# Antibody Fv variants against a Bacillus metallophosphoesterase

The target was a metallophosphoesterase from Bacillus sp. MUM 116, possibly a single domain of it.

Target sequence: MMIDPNQIFEQSKDVIVSNMGQEKVMLSIANGRYYNLGELGGDIWELLCEPKTINQLISELLEVYDVDRVQCEQQVSTFLRHLFEEQLIKFS

Starting Fv, with heavy (HC) and light (LC) chains each numbered sequentially: VH: QVQLQESGAELMKPGASVKLSCKTSGYSINDLIIEWLKQRPGHGLEWVGEIDQFFNTIKYNEKFKGRATFTADTSSNMAYMQLSSLTTEDSAIYYCARKPLFSINFIDYWGQGTSVTVSS VL: DIVMTQSPSSLSVSAGEKVTLSCKSSQSLLLEGIPINALAWYQQKPGQAPKLLIYGASTRYSGVPDRFTGSGSGTDFTLTISSVQAEDLAVYYCQNTGGSPYTFGAGTKLELK

This is the structural model for those sequences.
């Protein structure tokens, strides 16, 4: 799925988040399922506490992580697609 | 079906390096986390670390950091562990195993194990 | 590191008996706000790789017989085998799955006789 750079994403409601070490685990009440987002996925989730575009997410991650921009774009895009498919995020 | 096929037994001398391989089938290694584990007789199981090709991250148990190196080749569905500066304490069976992405953190498929013997 | 302590180190029982294996963690494995304990149980039969039995402290993995039950919460966990069968001869390991390093207990060896 190609992500529209102007599309704003926001967290779905009715989720409970807990820390497991440095990883984040979610319970989706709507899906009745548990999701381990891991460390990086947990950080992306926290950034989505405010609705954001993919470019805003990438820019904020690059301020914290010393990683290649192309790699960051690929990782964020793939992760957002997964969250959207699982209905954990939505279009705002 | 998911399978992990590990390389064959290794006989090594102290101070050498060994490179173990793990071929996955049934899934791309980009869709799972490869766990590496060590089992010495009488010492149970020890987590060596993991390589996550989905997020391109690697974690090492501090006991092995600096000596263990994980790599992967996605085109061949191969994962590798290199262990350097071998001692007799590294004689063990080494497993590669699968940890599914995004599910509750567990190891559901294990390779058959590779025996590494380090002798003087 | 989270230390996982298993007891007993070994036991010998007759087929059909109920057995209870203990696993204790040095830190709570219960997630805050989510009713899941980050603990797994594995079975390793002689000459074989380990096999997953239980995850989340109490959820049976697919294909695991009903006689295996995981229970407990926080720091104290139990694997119960309600009626031991000959094929249950194995070493049983618990594992911290809540934070790296993902440490294992030393194992409990189950012998049948």
């Amino acid at each position: 799925m190609m992500i529209d750079p102007n599309q704003i994403f926001e967290q779905s409601k009715d989720v409970i988040v807990s820390n497991m070490g440095q990883e984040k685990v979610m319970l989706s009440i709507a899906n009745g399922r548990y999701y381990n987002l891991g460390e990086l996925g947990g950080d992306i989730w926290e950034l989505l506490c405010e609705p954001k575009t993919i470019n805003q997410l990438i820019s904020e991650l690059l301020e914290v992580y010393d990683v290649d921009r192309v790699q960051c774009e690929q990782q964020v895009s793939t992760f957002l697609r997964h969250l959207f498919e699982e209905q954990l995020i939505k279009f705002s | 079906q998911v399978q992990l096929q590990e390389s064959g037994a290794e006989l090594m001398k102290p101070g050498a390096s060994v490179k173990l391989s793990c071929k996955t089938s049934g899934y791309s290694i980009n869709d799972l986390i490869i766990e590496w584990l060590k089992q010495r007789p009488g010492h149970g199981l020890e987590w060596v670390g993991e390589i996550d090709q989905f997020f391109n991250t690697i974690k090492y148990n501090e006991k092995f950091k600096g000596r263990a190196t994980f790599t992967a080749d996605t085109s061949s569905n191969m994962a590798y562990m290199q262990l350097s500066s071998l001692t007799t304490e590294d004689s063990a069976i080494y497993y590669c195993a699968r940890k599914p992405l995004f599910s509750i953190n567990f190891i559901d498929y294990w390779g058959q194990g590779t025996s590494v013997t380090v002798s003087s | 590191d989270i230390v996982m302590t298993q007891s007993p180190s070994s036991l010998s029982v007759s087929a059909g008996e109920k057995v209870t294996l203990s696993c204790k963690s040095s830190q709570s494995l219960l997630l805050e706000g989510i009713p899941i304990n980050a603990l797994a149980w594995y079975q390793q039969k002689p000459g074989q790789a380990p096999k997953l039995l239980i995850y989340g402290a109490s959820t049976r993995y697919s294909g695991v017989p009903d006689r295996f039950t995981g229970s407990g919460s926080g720091t104290d966990f139990t694997l119960t085998i309600s009626s031991v069968q000959a094929e249950d001869l194995a070493v049983y390991y618990c594992q911290n799955t809540g934070g790296s390093p993902y440490t294992f207990g030393a194992g409990t060896k189950l012998e049948l006789k």

All structures and binding effects described here were computed; none were measured.

## HC I104T

HC I104, in CDR-H3, lightly brushed target V25 and Y34. The I104T change seemed to hurt predicted binding. Threonine only grazed target N36, and was probably too small and polar for the hydrophobic patch nearby.

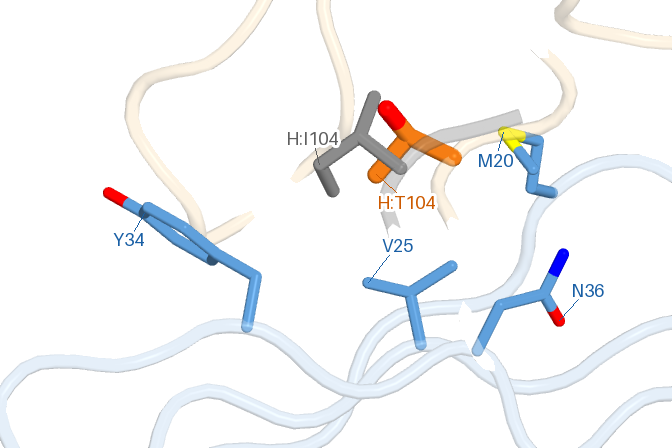
HC I104T near target M20, V25, Y34 and N36, with the old side chain gray, the new one orange and target residues blue. In every panel, a dashed line is a polar contact in that particular model; some don't hold up in repeat predictions, and the text doesn't count them.

## HC F102N

HC F102, in CDR-H3, lay against target helix residues F79 and H82 and formed a backbone-to-backbone hydrogen bond with target N36. The predicted outcome of F102N was a large loss of affinity. The variant could not be placed reliably, suggesting that a small amide was a poor substitute for the ring.

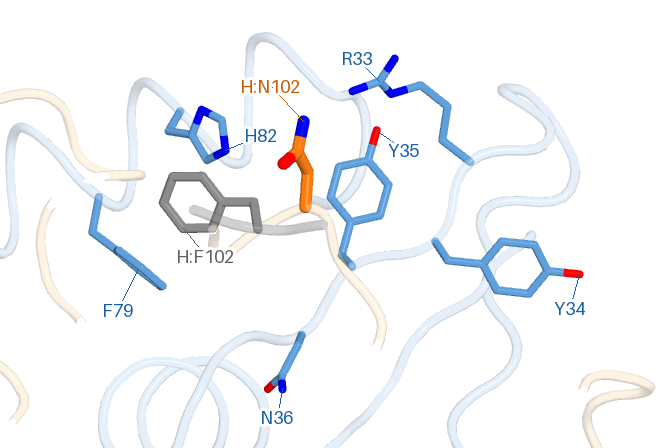
HC F102N beside target Y34, Y35, N36, F79 and H82.

## LC G98K

The backbone of LC G98, in CDR-L3, hydrogen-bonded to that of target loop residue G21. With G98K in place, the binder was expected to bind far worse. No dependable binding geometry emerged. A charged side chain may have been unwelcome beside hydrophobic target M20.

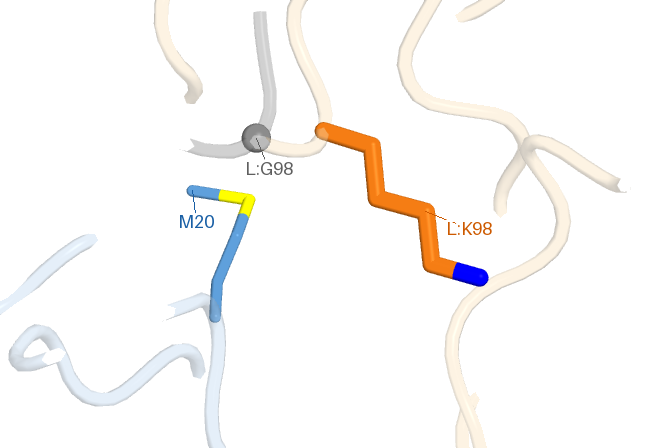
LC G98K beside target M20.

## LC A38G

LC A38, in CDR-L1, rested against target M20. The A38G change seemed to hurt predicted binding badly. The variant's placement was uncertain. Removing the methyl group may have cost a snug contact and loosened the loop.

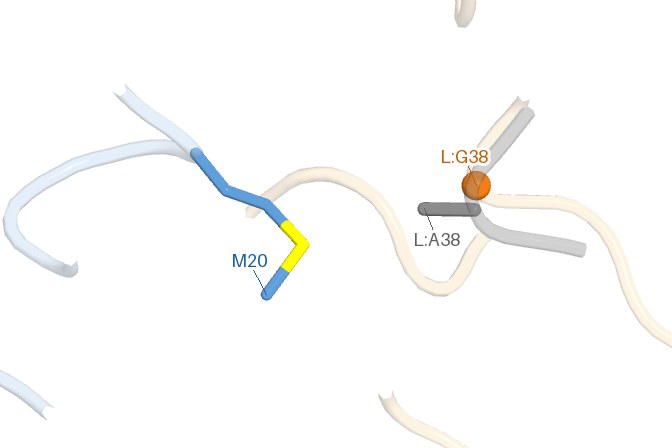
LC A38G beside target M20.

## LC Y102I

LC Y102, in CDR-L3, hydrogen-bonded to target E23. For Y102I, the prediction was a loss of affinity. Isoleucine, which has no hydroxyl, made no lasting target contact, and the bond between HC F102 and target N36 also disappeared. The mutation may have disturbed how the neighboring loops sat.

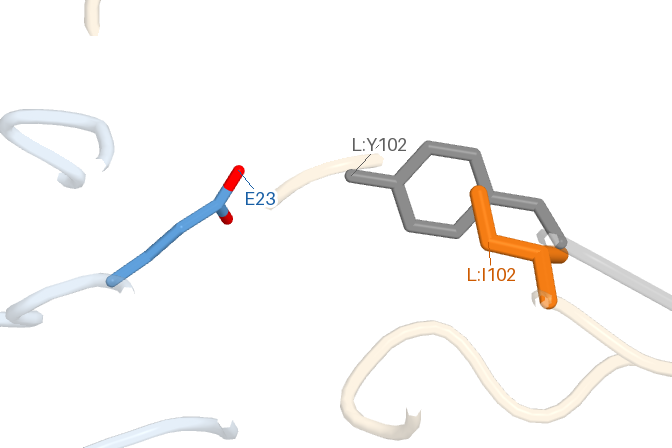
LC Y102I beside target E23.

## HC F102L

This mutation put leucine in place of the HC F102 ring that met target F79 and H82. With F102L, the binder was expected to bind worse. Its position on the target was unresolved, and hydrophobicity alone apparently could not replace a broad aromatic face.

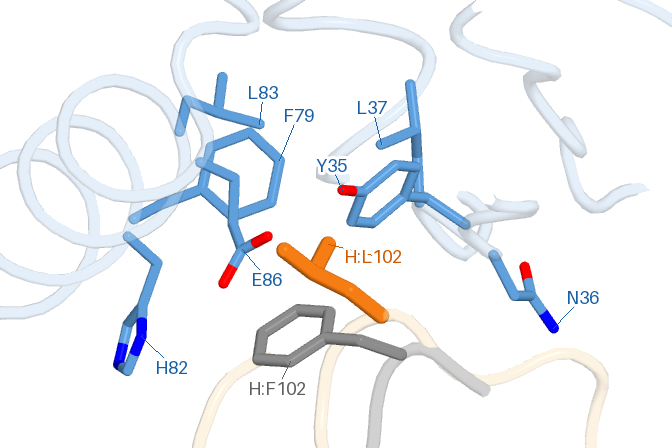
HC F102L among target Y35, N36, L37, F79, H82, L83 and E86.

## HC F102T

Here threonine replaced HC F102, the partner of target N36, F79 and H82. The F102T change seemed to hurt predicted binding severely. No trustworthy arrangement was found. Like asparagine, threonine was probably too short and polar to bridge the target's strand and helix.

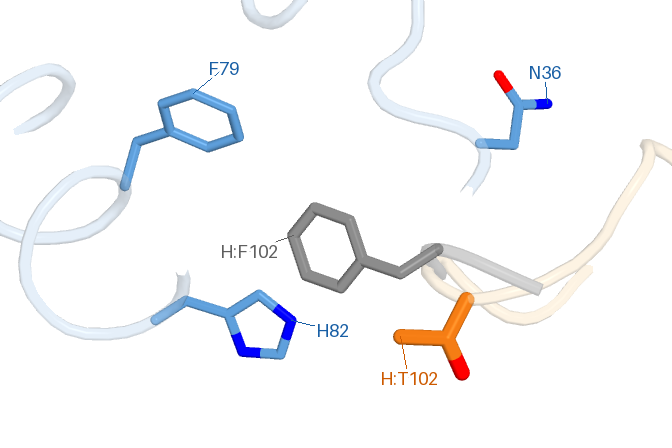
HC F102T, laid onto the earlier design's pose, with target N36, F79 and H82.

## LC I36G

LC I36, in CDR-L1, leaned on target Y34. The computed outcome of I36G was a large loss of affinity. The complex had no well-defined geometry. Glycine presumably left the tyrosine uncovered and made the loop more flexible.

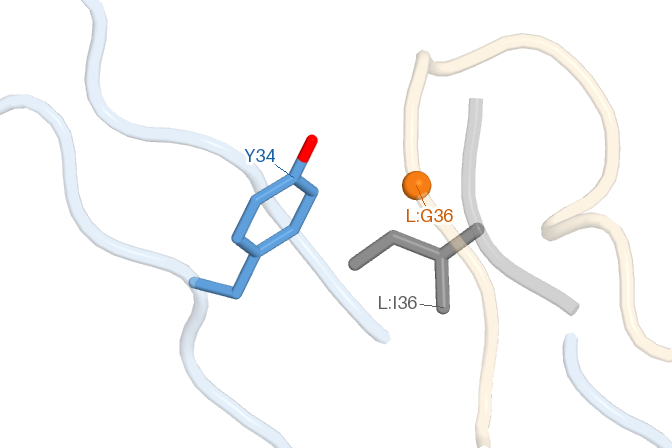
LC I36G beside target Y34.

## LC Y102K

Lysine replaced LC Y102, the hydrogen-bond partner of target E23. With Y102K in place, the binder was predicted to bind worse. Despite its opposite charge, lysine formed no stable contact with E23 or any other target residue, although HC N105 gained one with target M20. Together with Y102I, this suggested that tyrosine's shape mattered.

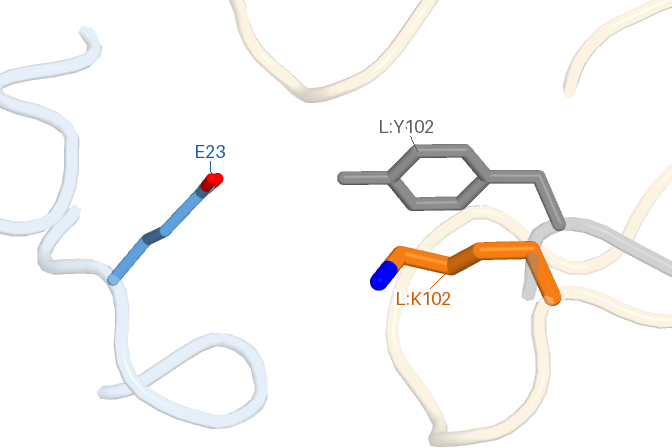
LC Y102K beside target E23.

## LC G98F

Phenylalanine replaced LC G98, whose backbone bonded to target G21. The G98F change seemed to help predicted binding, and this variant became the baseline. The ring settled against target M20 and G21, and HC F54 gained contact with target H82. The added nonpolar contact probably outweighed the loss of both the G21 bond and the LC Y102 bond to target E23. Lysine's problem here was therefore unlikely to have been size alone.

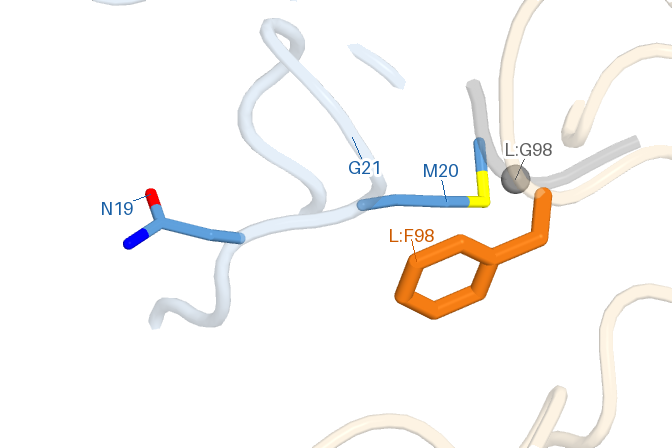
LC G98F beside target N19, M20 and G21.

## LC G33N

LC G33, in CDR-L1, only skimmed target I16. The predicted outcome of G33N was essentially no change in affinity, and the baseline was kept. Asparagine hydrogen-bonded to the target V17 backbone, while its own backbone bonded to target S18. These bonds may merely have replaced bonds to water.

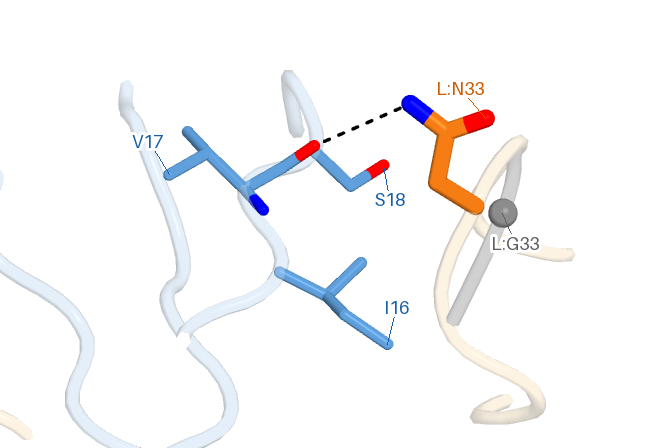
LC G33N beside target I16, V17 and S18.

## HC I104L

In this baseline, HC I104 made glancing contact with target M20, V25 and N36. With I104L in place, the binder was expected to bind about the same, and isoleucine stayed. Leucine sat more firmly against target V25. Unlike threonine, it preserved size and hydrophobicity, which likely explained the tolerance.

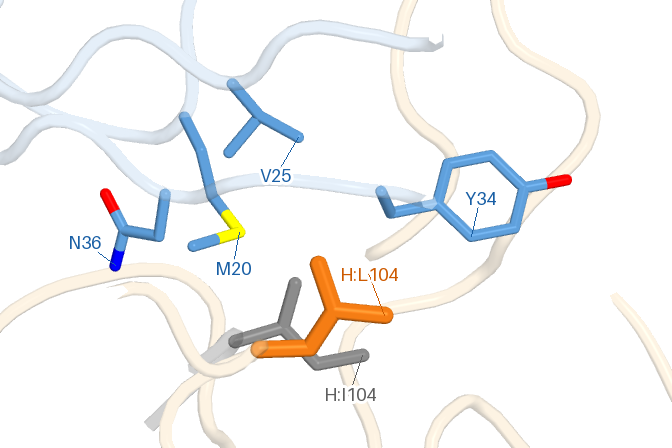
HC I104L near target M20, V25, Y34 and N36.

## HC F102L with LC G98F

HC F102 still touched target F79 and H82 and bonded to target N36. Here the F102L change seemed to hurt predicted binding greatly. Leucine kept the backbone bond and met target L37, but lost both helix contacts, while HC F54 lost target H82. The backbone bond apparently could not compensate for the missing ring.

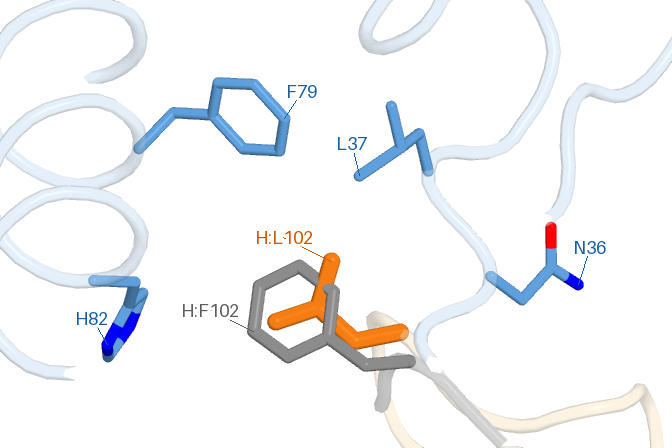
HC F102L beside target N36, L37, F79 and H82.

## HC F54L

HC F54, in CDR-H2, lay along target T78, F79 and H82. For F54L, the prediction was a gain of affinity, and it joined LC G98F in the baseline. Leucine kept the T78 and F79 contacts, while HC L101 took over H82. HC F55 gained target I44 and HC F102 gained target Y35, though LC L31 lost target S18. The smaller side chain may have let its neighbors settle closer.

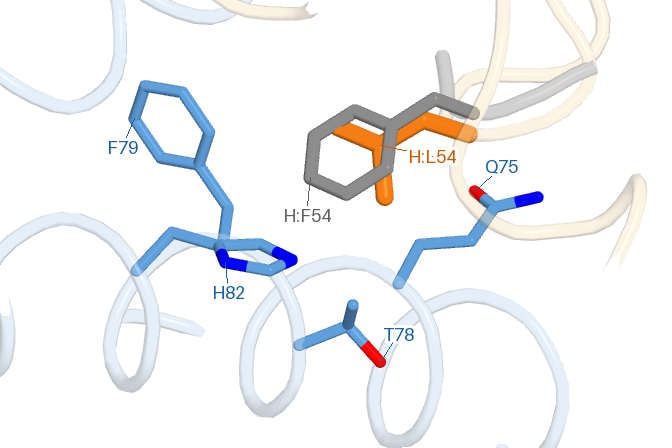
HC F54L beside target Q75, T78, F79 and H82.

## HC I104L with LC G98F and HC F54L

HC I104 now rested against target M20 and Y34. With I104L, the binder was expected to bind much the same, so the mutation was not kept. Leucine contacted target V25 instead, and HC F55 reached target Q75. One hydrophobic contact probably stood in for another.

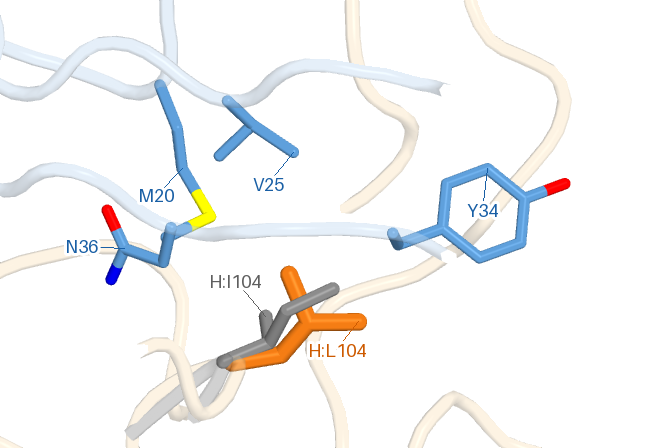
HC I104L near target M20, V25, Y34 and N36.

## HC L101I

HC L101, in CDR-H3, touched target H82. The L101I change seemed to do nothing appreciable to predicted binding, and leucine was retained. Isoleucine made the same contact, suggesting that the branching of the side chain mattered little.

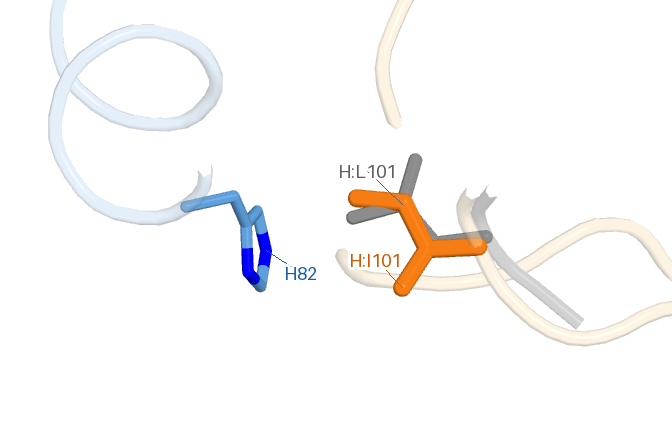
HC L101I beside target H82.

## LC G33N with LC G98F and HC F54L

LC G33 still had only marginal contact with target I16. The computed outcome of G33N was roughly unchanged affinity, and glycine stayed. Asparagine formed the same bonds to target V17 and S18, and both it and LC L31 nestled against S18. The contacts did not explain why this brought no gain.

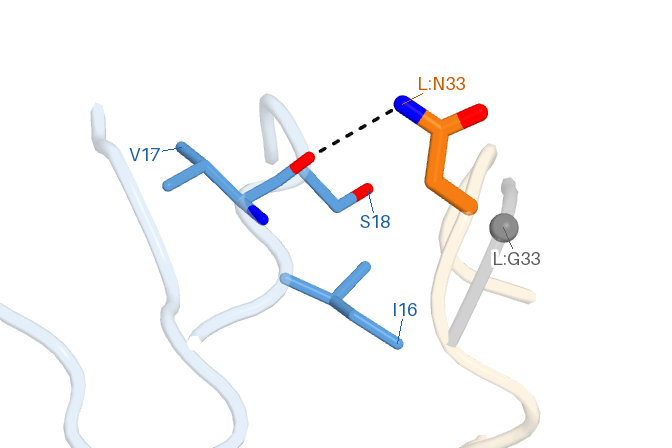
LC G33N beside target I16, V17 and S18.

## Final design

The best design carried LC G98F and HC F54L. It was predicted to bind far better than the starting Fv, and its interface was modelled with confidence.

Final sequence: VH: QVQLQESGAELMKPGASVKLSCKTSGYSINDLIIEWLKQRPGHGLEWVGEIDQLFNTIKYNEKFKGRATFTADTSSNMAYMQLSSLTTEDSAIYYCARKPLFSINFIDYWGQGTSVTVSS VL: DIVMTQSPSSLSVSAGEKVTLSCKSSQSLLLEGIPINALAWYQQKPGQAPKLLIYGASTRYSGVPDRFTGSGSGTDFTLTISSVQAEDLAVYYCQNTFGSPYTFGAGTKLELK

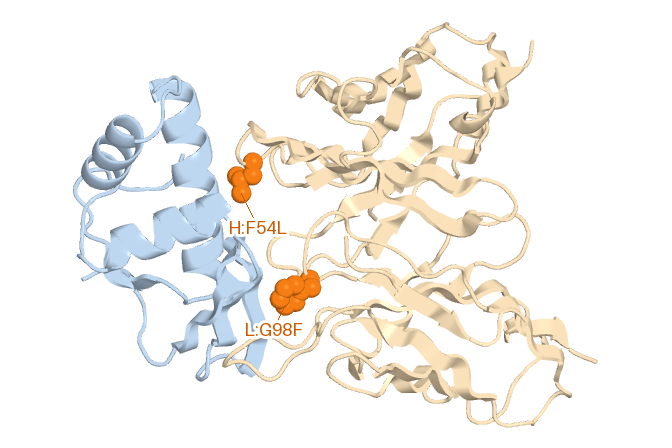
The whole final complex, with the target pale blue, the binder pale orange and the side chains that differ from the start as orange spheres.

## What the predictions favored

The predictions favored hydrophobic coverage of two target regions. On the helical side, around target F79 and H82, HC 102 needed phenylalanine among the residues tried; it also reached target Y35, L37, L83 and E86. Leucine was preferred over phenylalanine at HC 54, and leucine or isoleucine served at HC 101. HC F55, never varied, covered target L40, G41, I44 and F79.

On the strand side, around target M20, V25 and Y34, the predictions favored phenylalanine at LC 98, isoleucine or leucine at HC 104, and retention of LC I36 and A38. LC L31 and I34 added untested nonpolar contacts.

Polar contacts complemented this packing: the HC F102 and S103 backbones bonded to target N36, the LC E32 backbone to target S18, and HC K59 and N105 engaged target E23. Tyrosine was preferred at LC 102 when tested, although its bond to E23 was later lost.

The changes to avoid were smaller or polar residues at HC 102, threonine at HC 104, lysine at LC 98, lysine or isoleucine at LC 102, and glycine at LC 36 or 38. Extra hydrogen bonds from LC 33 brought no predicted benefit.